Substitutions in a minibinder against an ArpU family regulator

The target was a phage transcriptional regulator of the ArpU family, from Lactobacillaceae.

Target sequence: MDSVFGLLDRKQTIKNAKQFLYEYRDWQLEAARFSFSLQSPMMDGMPKAQSDPRHTRQEDKMIKQATAKMECELRLKTIQLMSSIDDQNAFLADLLEYRFINHYTVKKCCERLAEKYDLGYLAERTYNDYQKQALWVFAIVCPRDTLRAKKVRR

Starting sequence of the 66-residue minibinder: QSLSEEEALIELLQWFFELFGFDDPKEREDAIRDARENGADKVTSPDEAYDYARALFLALLRRKAQ

Predicted starting complex, target first:
Amino acid sequence: MDSVFGLLDRKQTIKNAKQFLYEYRDWQLEAARFSFSLQSPMMDGMPKAQSDPRHTRQEDKMIKQATAKMECELRLKTIQLMSSIDDQNAFLADLLEYRFINHYTVKKCCERLAEKYDLGYLAERTYNDYQKQALWVFAIVCPRDTLRAKKVRR
Amino acid sequence: QSLSEEEALIELLQWFFELFGFDDPKEREDAIRDARENGADKVTSPDEAYDYARALFLALLRRKAQ
């Protein structure tokens, strides 16, 4: 695994993964926005006329909702795949879920990880090191190649 | 080898079927056939496999909405 990834810029790759996971909240809000909008206009259950511009707008809303769901589920699935590798990566997956999916503060993440894994205490410095490792693993596991930044040496 | 990228494309498409509860066996089979016949030569990376699978599935959703 390390030899295959030796051409990657570790620092930039971690930064890309962090930004990608920060976007989860935006996609989550986008998915919620379209779910509310679709429910309101479709409460009567009436079919829509084909080739009507209003029909095209309904198709665009459905596509945007599906896209937002795909983006959310991509991040969740990547974390799930990390969790399935081994116990260490299951810990790292929980860290990412607490921080980026559940939006806990670093302090709360430390408390929840210490409780679940019976650590007694998890210092923020140690947490920061685990977070960097978790973001690296996430970037390697995720199907999106754009997270894996190549070194700019040539 | 192109098999790994084709396999990734098909697995992503199947994942979208599961994610959205897309259960029609004929439509799933037709979409997989389309992806294999028309997509396999066009995807050379995991990103391209993801983008192709997503575009194909979203086109299916648009067609069903008609």

Every structure and outcome described here was predicted by computer, and none was measured in an experiment.

The first round made P46S in the binder's third helix, where the proline had rested against target loop residues P143 and D145. With P46S, the binder ranked above the starting design in predicted binding. The serine formed a hydrogen bond to the backbone of target P143, suggesting that a small polar side chain suited this loop. P46S was carried forward.

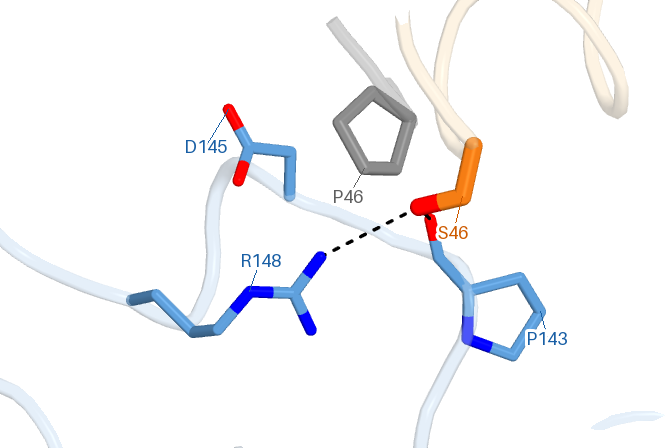
P46S beside target P143, D145 and R148, with the old side chain in gray, the new one in orange and target residues in blue. Here and below, any dashes link polar atoms that lie close in one sampled model; the description keeps to bonds found in a majority of the models.

Round two tried D47T/Y52A. Binder D47 had made a salt bridge with target R144 and a hydrogen bond to the backbone of target D145, while binder Y52 had no lasting contact. The variant was predicted to engage the target less strongly than the best design so far. The threonine bonded to the backbone of target P143 and touched D145, but binder Y50 and D51 lost hold of target R144. That loosening may have mattered, though neither substitution could be blamed alone.

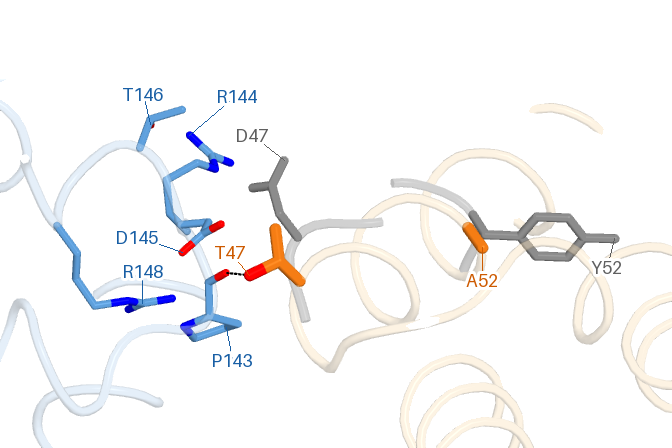
D47T/Y52A, with target P143, R144, D145, T146 and R148.

Round three tried L19F/L61M. Binder L19, in the first helix, had touched target E73 and made a backbone hydrogen bond to K69, while binder L61 only grazed target M62 and A66. Once both were in the sequence, predicted affinity was far lower. The binder could not be placed reliably, so no contacts explained the loss.

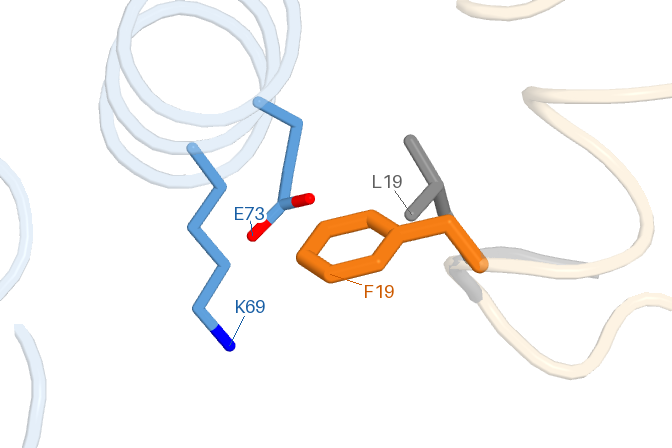
L19F, with target K69 and E73.

Round four made L19Y/F20A, changing the same leucine and its neighbor, whose ring had lain against target A66, K69 and M70. In the model, the pair appeared to leave the binder much worse at binding. No dependable complex emerged. Both aromatic replacements of binder L19 had now accompanied large losses, but removing the F20 ring could also have accounted for this one.

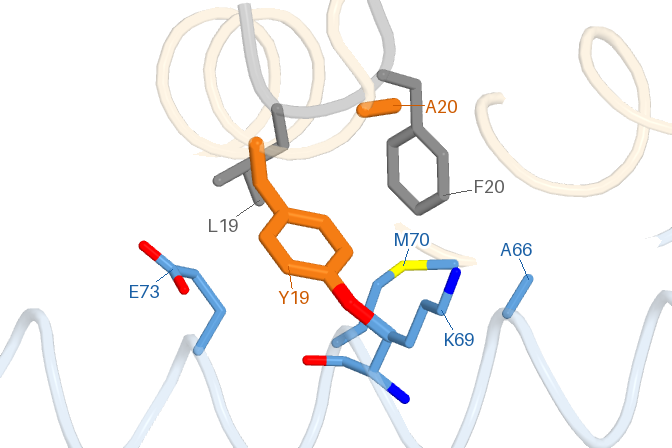
L19Y/F20A, with target A66, K69, M70 and E73.

Round five introduced Y50D/L58E in the third helix. Binder Y50 had contacted target L74 and R144, and binder L58 had contacted target I63 and M70. Adding the pair was expected to make binding far weaker. The binder's position became uncertain, plausibly because carboxylates are costly to bury against largely nonpolar partners.

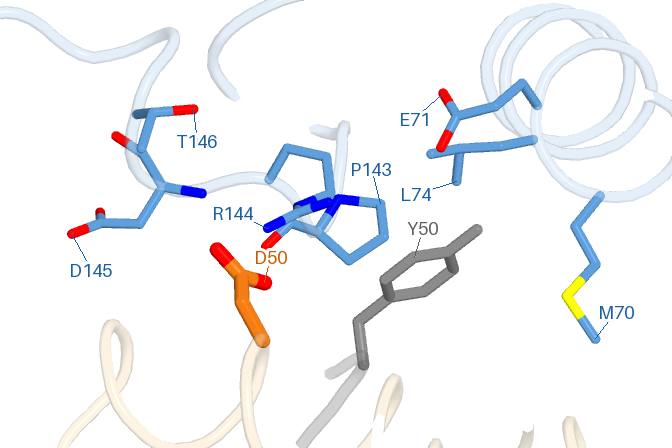
Y50D laid onto the earlier design's pose, near target M70, E71, L74 and R144.

Round six made F16L/D47T, replacing a first-helix ring that touched target M70 and the aspartate paired with target R144. The computed outcome for engagement of the target was a large loss, with no trustworthy arrangement of the two chains. Since D47T had fared less badly alongside Y52A, losing the ring probably contributed.

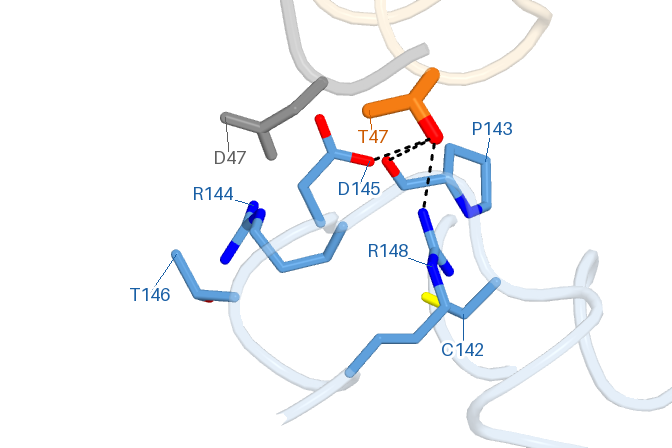
D47T, with target C142 through T146 and R148.

Round seven tested D47M alone, again replacing the aspartate that held target R144 and D145. With it, the binder ranked below the best design so far in predicted binding. The methionine found no lasting partner, and binder E48 came near the like charge of target D145. New contacts from binder L12 and L19 apparently did not make up for losing a polar link to the loop.

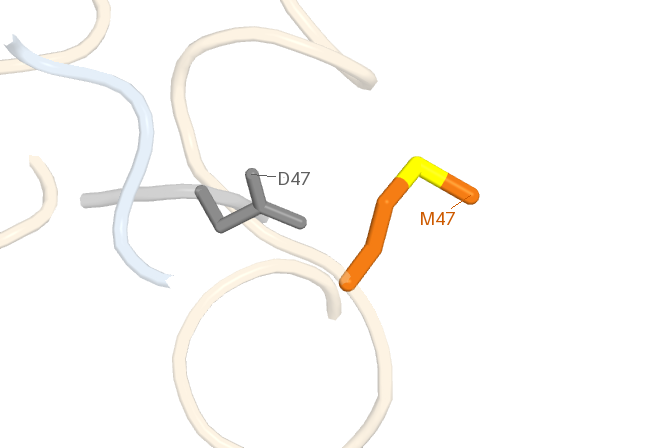
D47M, with the old binder laid onto the new pose and no target residue near enough to draw.

Round eight made L58V, shortening the binder leucine that spanned target I63 and M70. The modelled variant engaged the target far less strongly than the best design so far. Valine still touched I63 but no longer reached M70, suggesting that length mattered here as well as hydrophobicity.

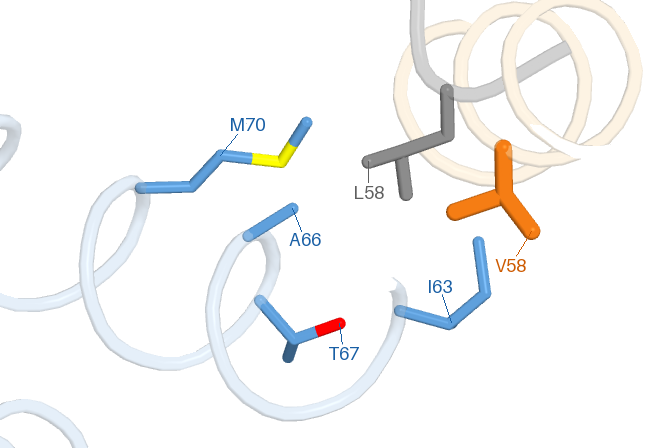
L58V, with target I63, A66, T67 and M70.

Round nine made R54S in the third helix, where the arginine had lain against target M70 and formed a salt bridge with E71, near the like charge of target R144. With serine in place, expected affinity was much lower, and the complex could not be modelled with confidence. Serine presumably lacked the reach to replace either favorable contact.

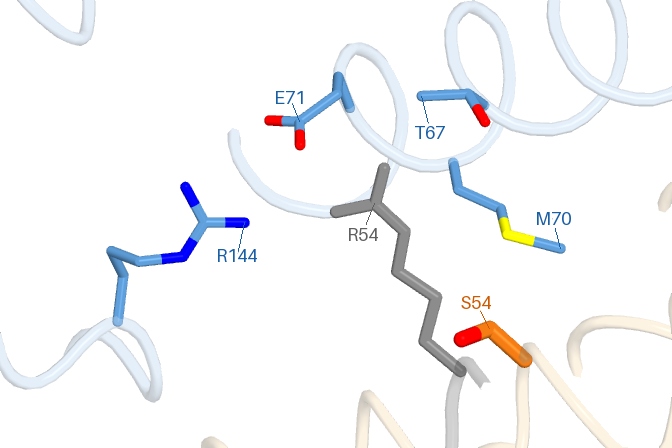
R54S, with target T67, M70, E71 and R144.

Round ten tried F16M on the binder ring that met target M70. In the model, it left the binder far worse at binding. The methionine still touched M70, and binder L19 even gained contacts, so the contacts did not explain the result. A preference for a rigid aromatic ring would fit both this round and the one containing F16L.

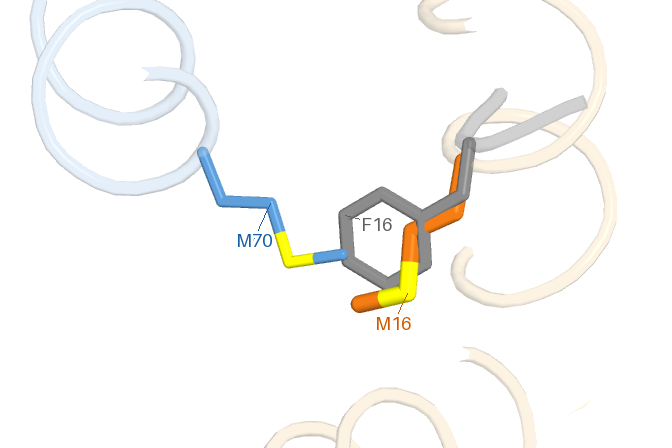
F16M, with target M70.

Round eleven made D47E, lengthening the acidic side chain that held target R144 and D145. This was predicted to make binding much weaker. Glutamate kept the salt bridge and bonded to the loop backbone, but sat near the negative charge of target D145. Binder Y50 and D51 also lost target R144, and binder W15 lost target L74. The longer side chain may have disturbed the surrounding fit.

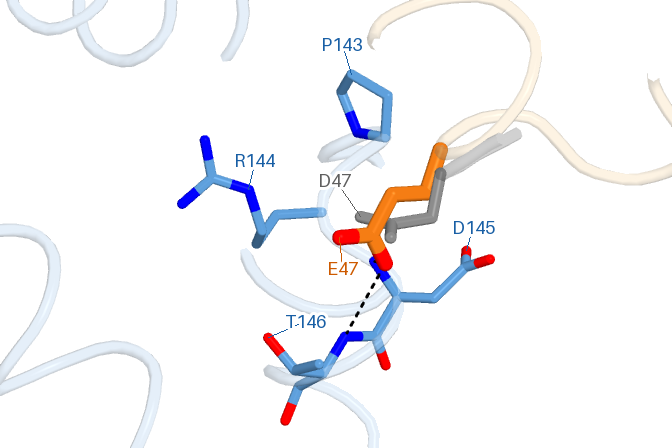
D47E, with target P143, R144, D145 and T146.

Round twelve tried Y50N/L58R, replacing the tyrosine against target L74 and R144 and the leucine against target I63 and M70. The predicted result was a large loss of engagement, and the binder had no reliable placement. As in round five, polar or charged side chains probably suited this nonpolar surface poorly.

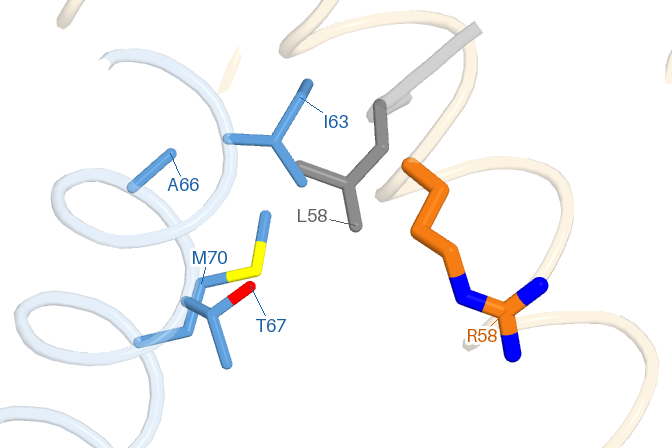
L58R laid onto the earlier design's pose, with target I63, A66, T67 and M70.

Round thirteen added D47T/F57M to the best design so far, which still carried only P46S. Binder D47 had held target R144 and D145, and binder F57 had touched target M70. With this pair, the binder ranked higher in predicted binding. The threonine lay against R144 and hydrogen-bonded to both the backbone and side chain of D145, while the methionine kept the M70 contact.

The first helix also changed partners: binder L12 and W15 gained target P143, and W15 traded target E73 for L81, while binder L19 lost its bond to target K69. A flexible methionine may have let the binder settle differently, since D47T had accompanied losses in other pairings, but F57M was never tested alone. Both substitutions were carried forward.

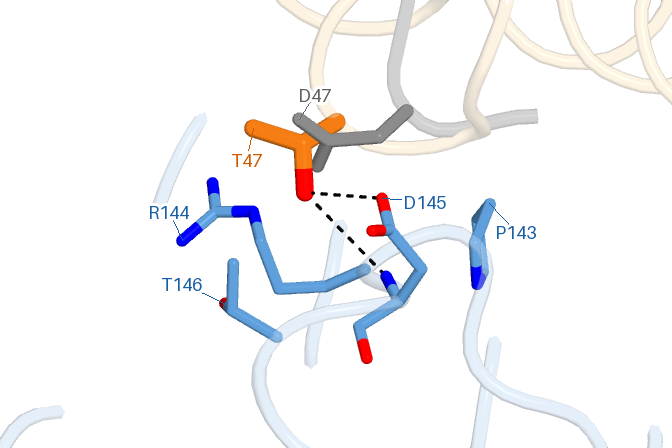
D47T, with target P143, R144, D145 and T146.

Round fourteen made S2P/Y50F. Binder S2, in the N-terminal loop, had no lasting contact, while binder Y50 now touched target L74 and hydrogen-bonded to E71. The variant was computed to engage the target more strongly than the best design so far. The proline nestled against target F5, I140 and R148, and the phenylalanine against target M70, E71 and L74. Binder R54 gained target T67, although some hydrogen bonds to target D145 and R148 disappeared. Added packing at either site may have outweighed those bonds, and both substitutions were kept.

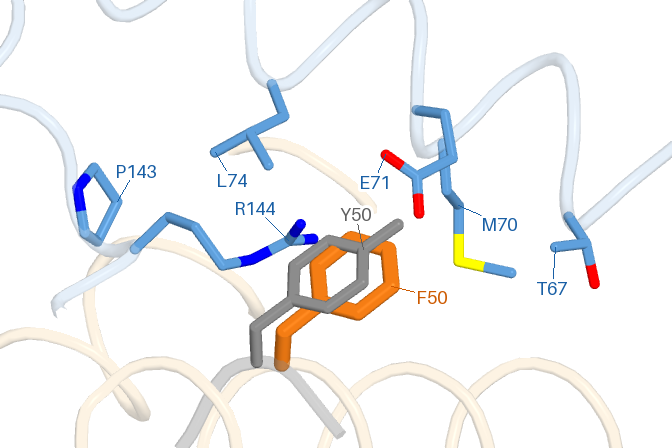
Y50F, with target T67, M70, E71, L74, P143 and R144.

Round fifteen made A8L in the first helix, where the alanine had only brushed target P143. Once leucine was in the sequence, predicted affinity was lower. It pressed against P143, but binder P2 lost target F5, I140 and R148. The added bulk seemed to have gained a local contact at the expense of a more useful patch.

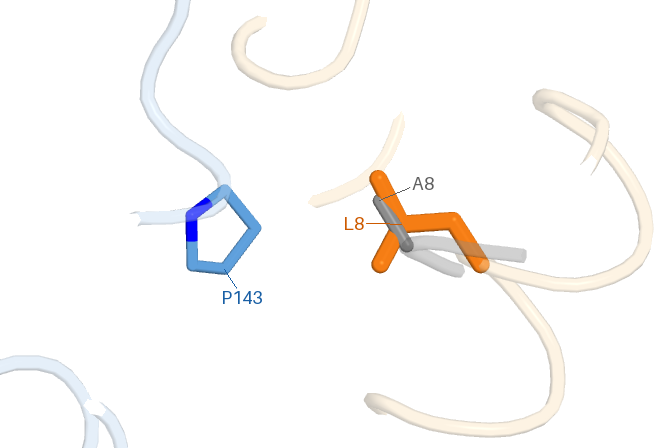
A8L, with target P143.

Round sixteen made L61F in the third helix, where the leucine had lightly touched target M62 and A66. In the model, it appeared to leave the binder much worse at binding. Crowding by the ring was one possibility, but there was no reliable structure to show it.

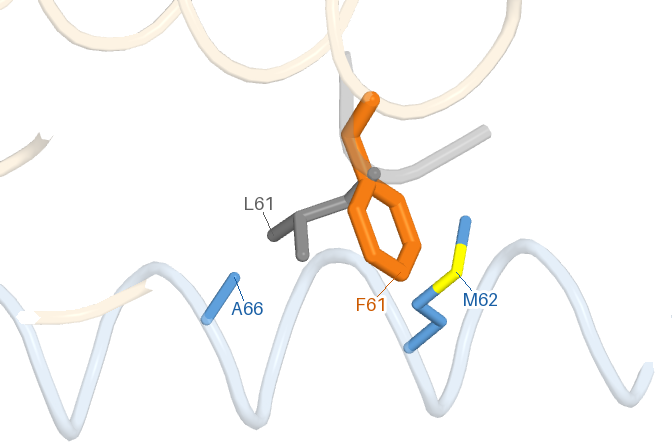
L61F, with target M62 and A66.

The best design overall came from round fourteen and carried S2P/P46S/D47T/Y50F/F57M. It ranked far above the start in predicted binding, and its interface was modelled with confidence.

Final sequence: QPLSEEEALIELLQWFFELFGFDDPKEREDAIRDARENGADKVTSSTEAFDYARALMLALLRRKAQ

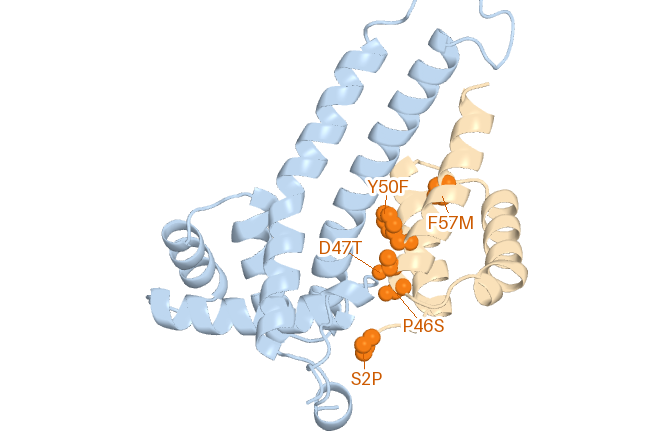
The final complex, with the target in pale blue, the binder in pale orange and the side chains that differ from the start as orange spheres.

The predictions favored a binder that surrounded target M70 and its helical neighbors with well-fitted nonpolar side chains: rings at binder F16, F20 and F50, leucines at 19 and 58, and methionine at 57, joined by the long arm of R54. Binder W15 spanned target L74, K77 and P143, while binder E18 and R62 formed salt bridges with target K77 and E59, respectively. At the target's P143 to D145 stretch, they favored small hydroxyl-bearing residues, binder S46 and T47, the latter only when accompanied by M57. Binder P2, introduced together with F50, added a patch at target F5, I140 and R148.

They disfavored longer side chains at binder position 47, more bulk at 8 or 61, shorter side chains at 54 or 58, and loss of the ring at 16. On the evidence of paired substitutions only, they also disfavored strongly polar residues at 50 and 58, aromatics at 19 and alanine at 20.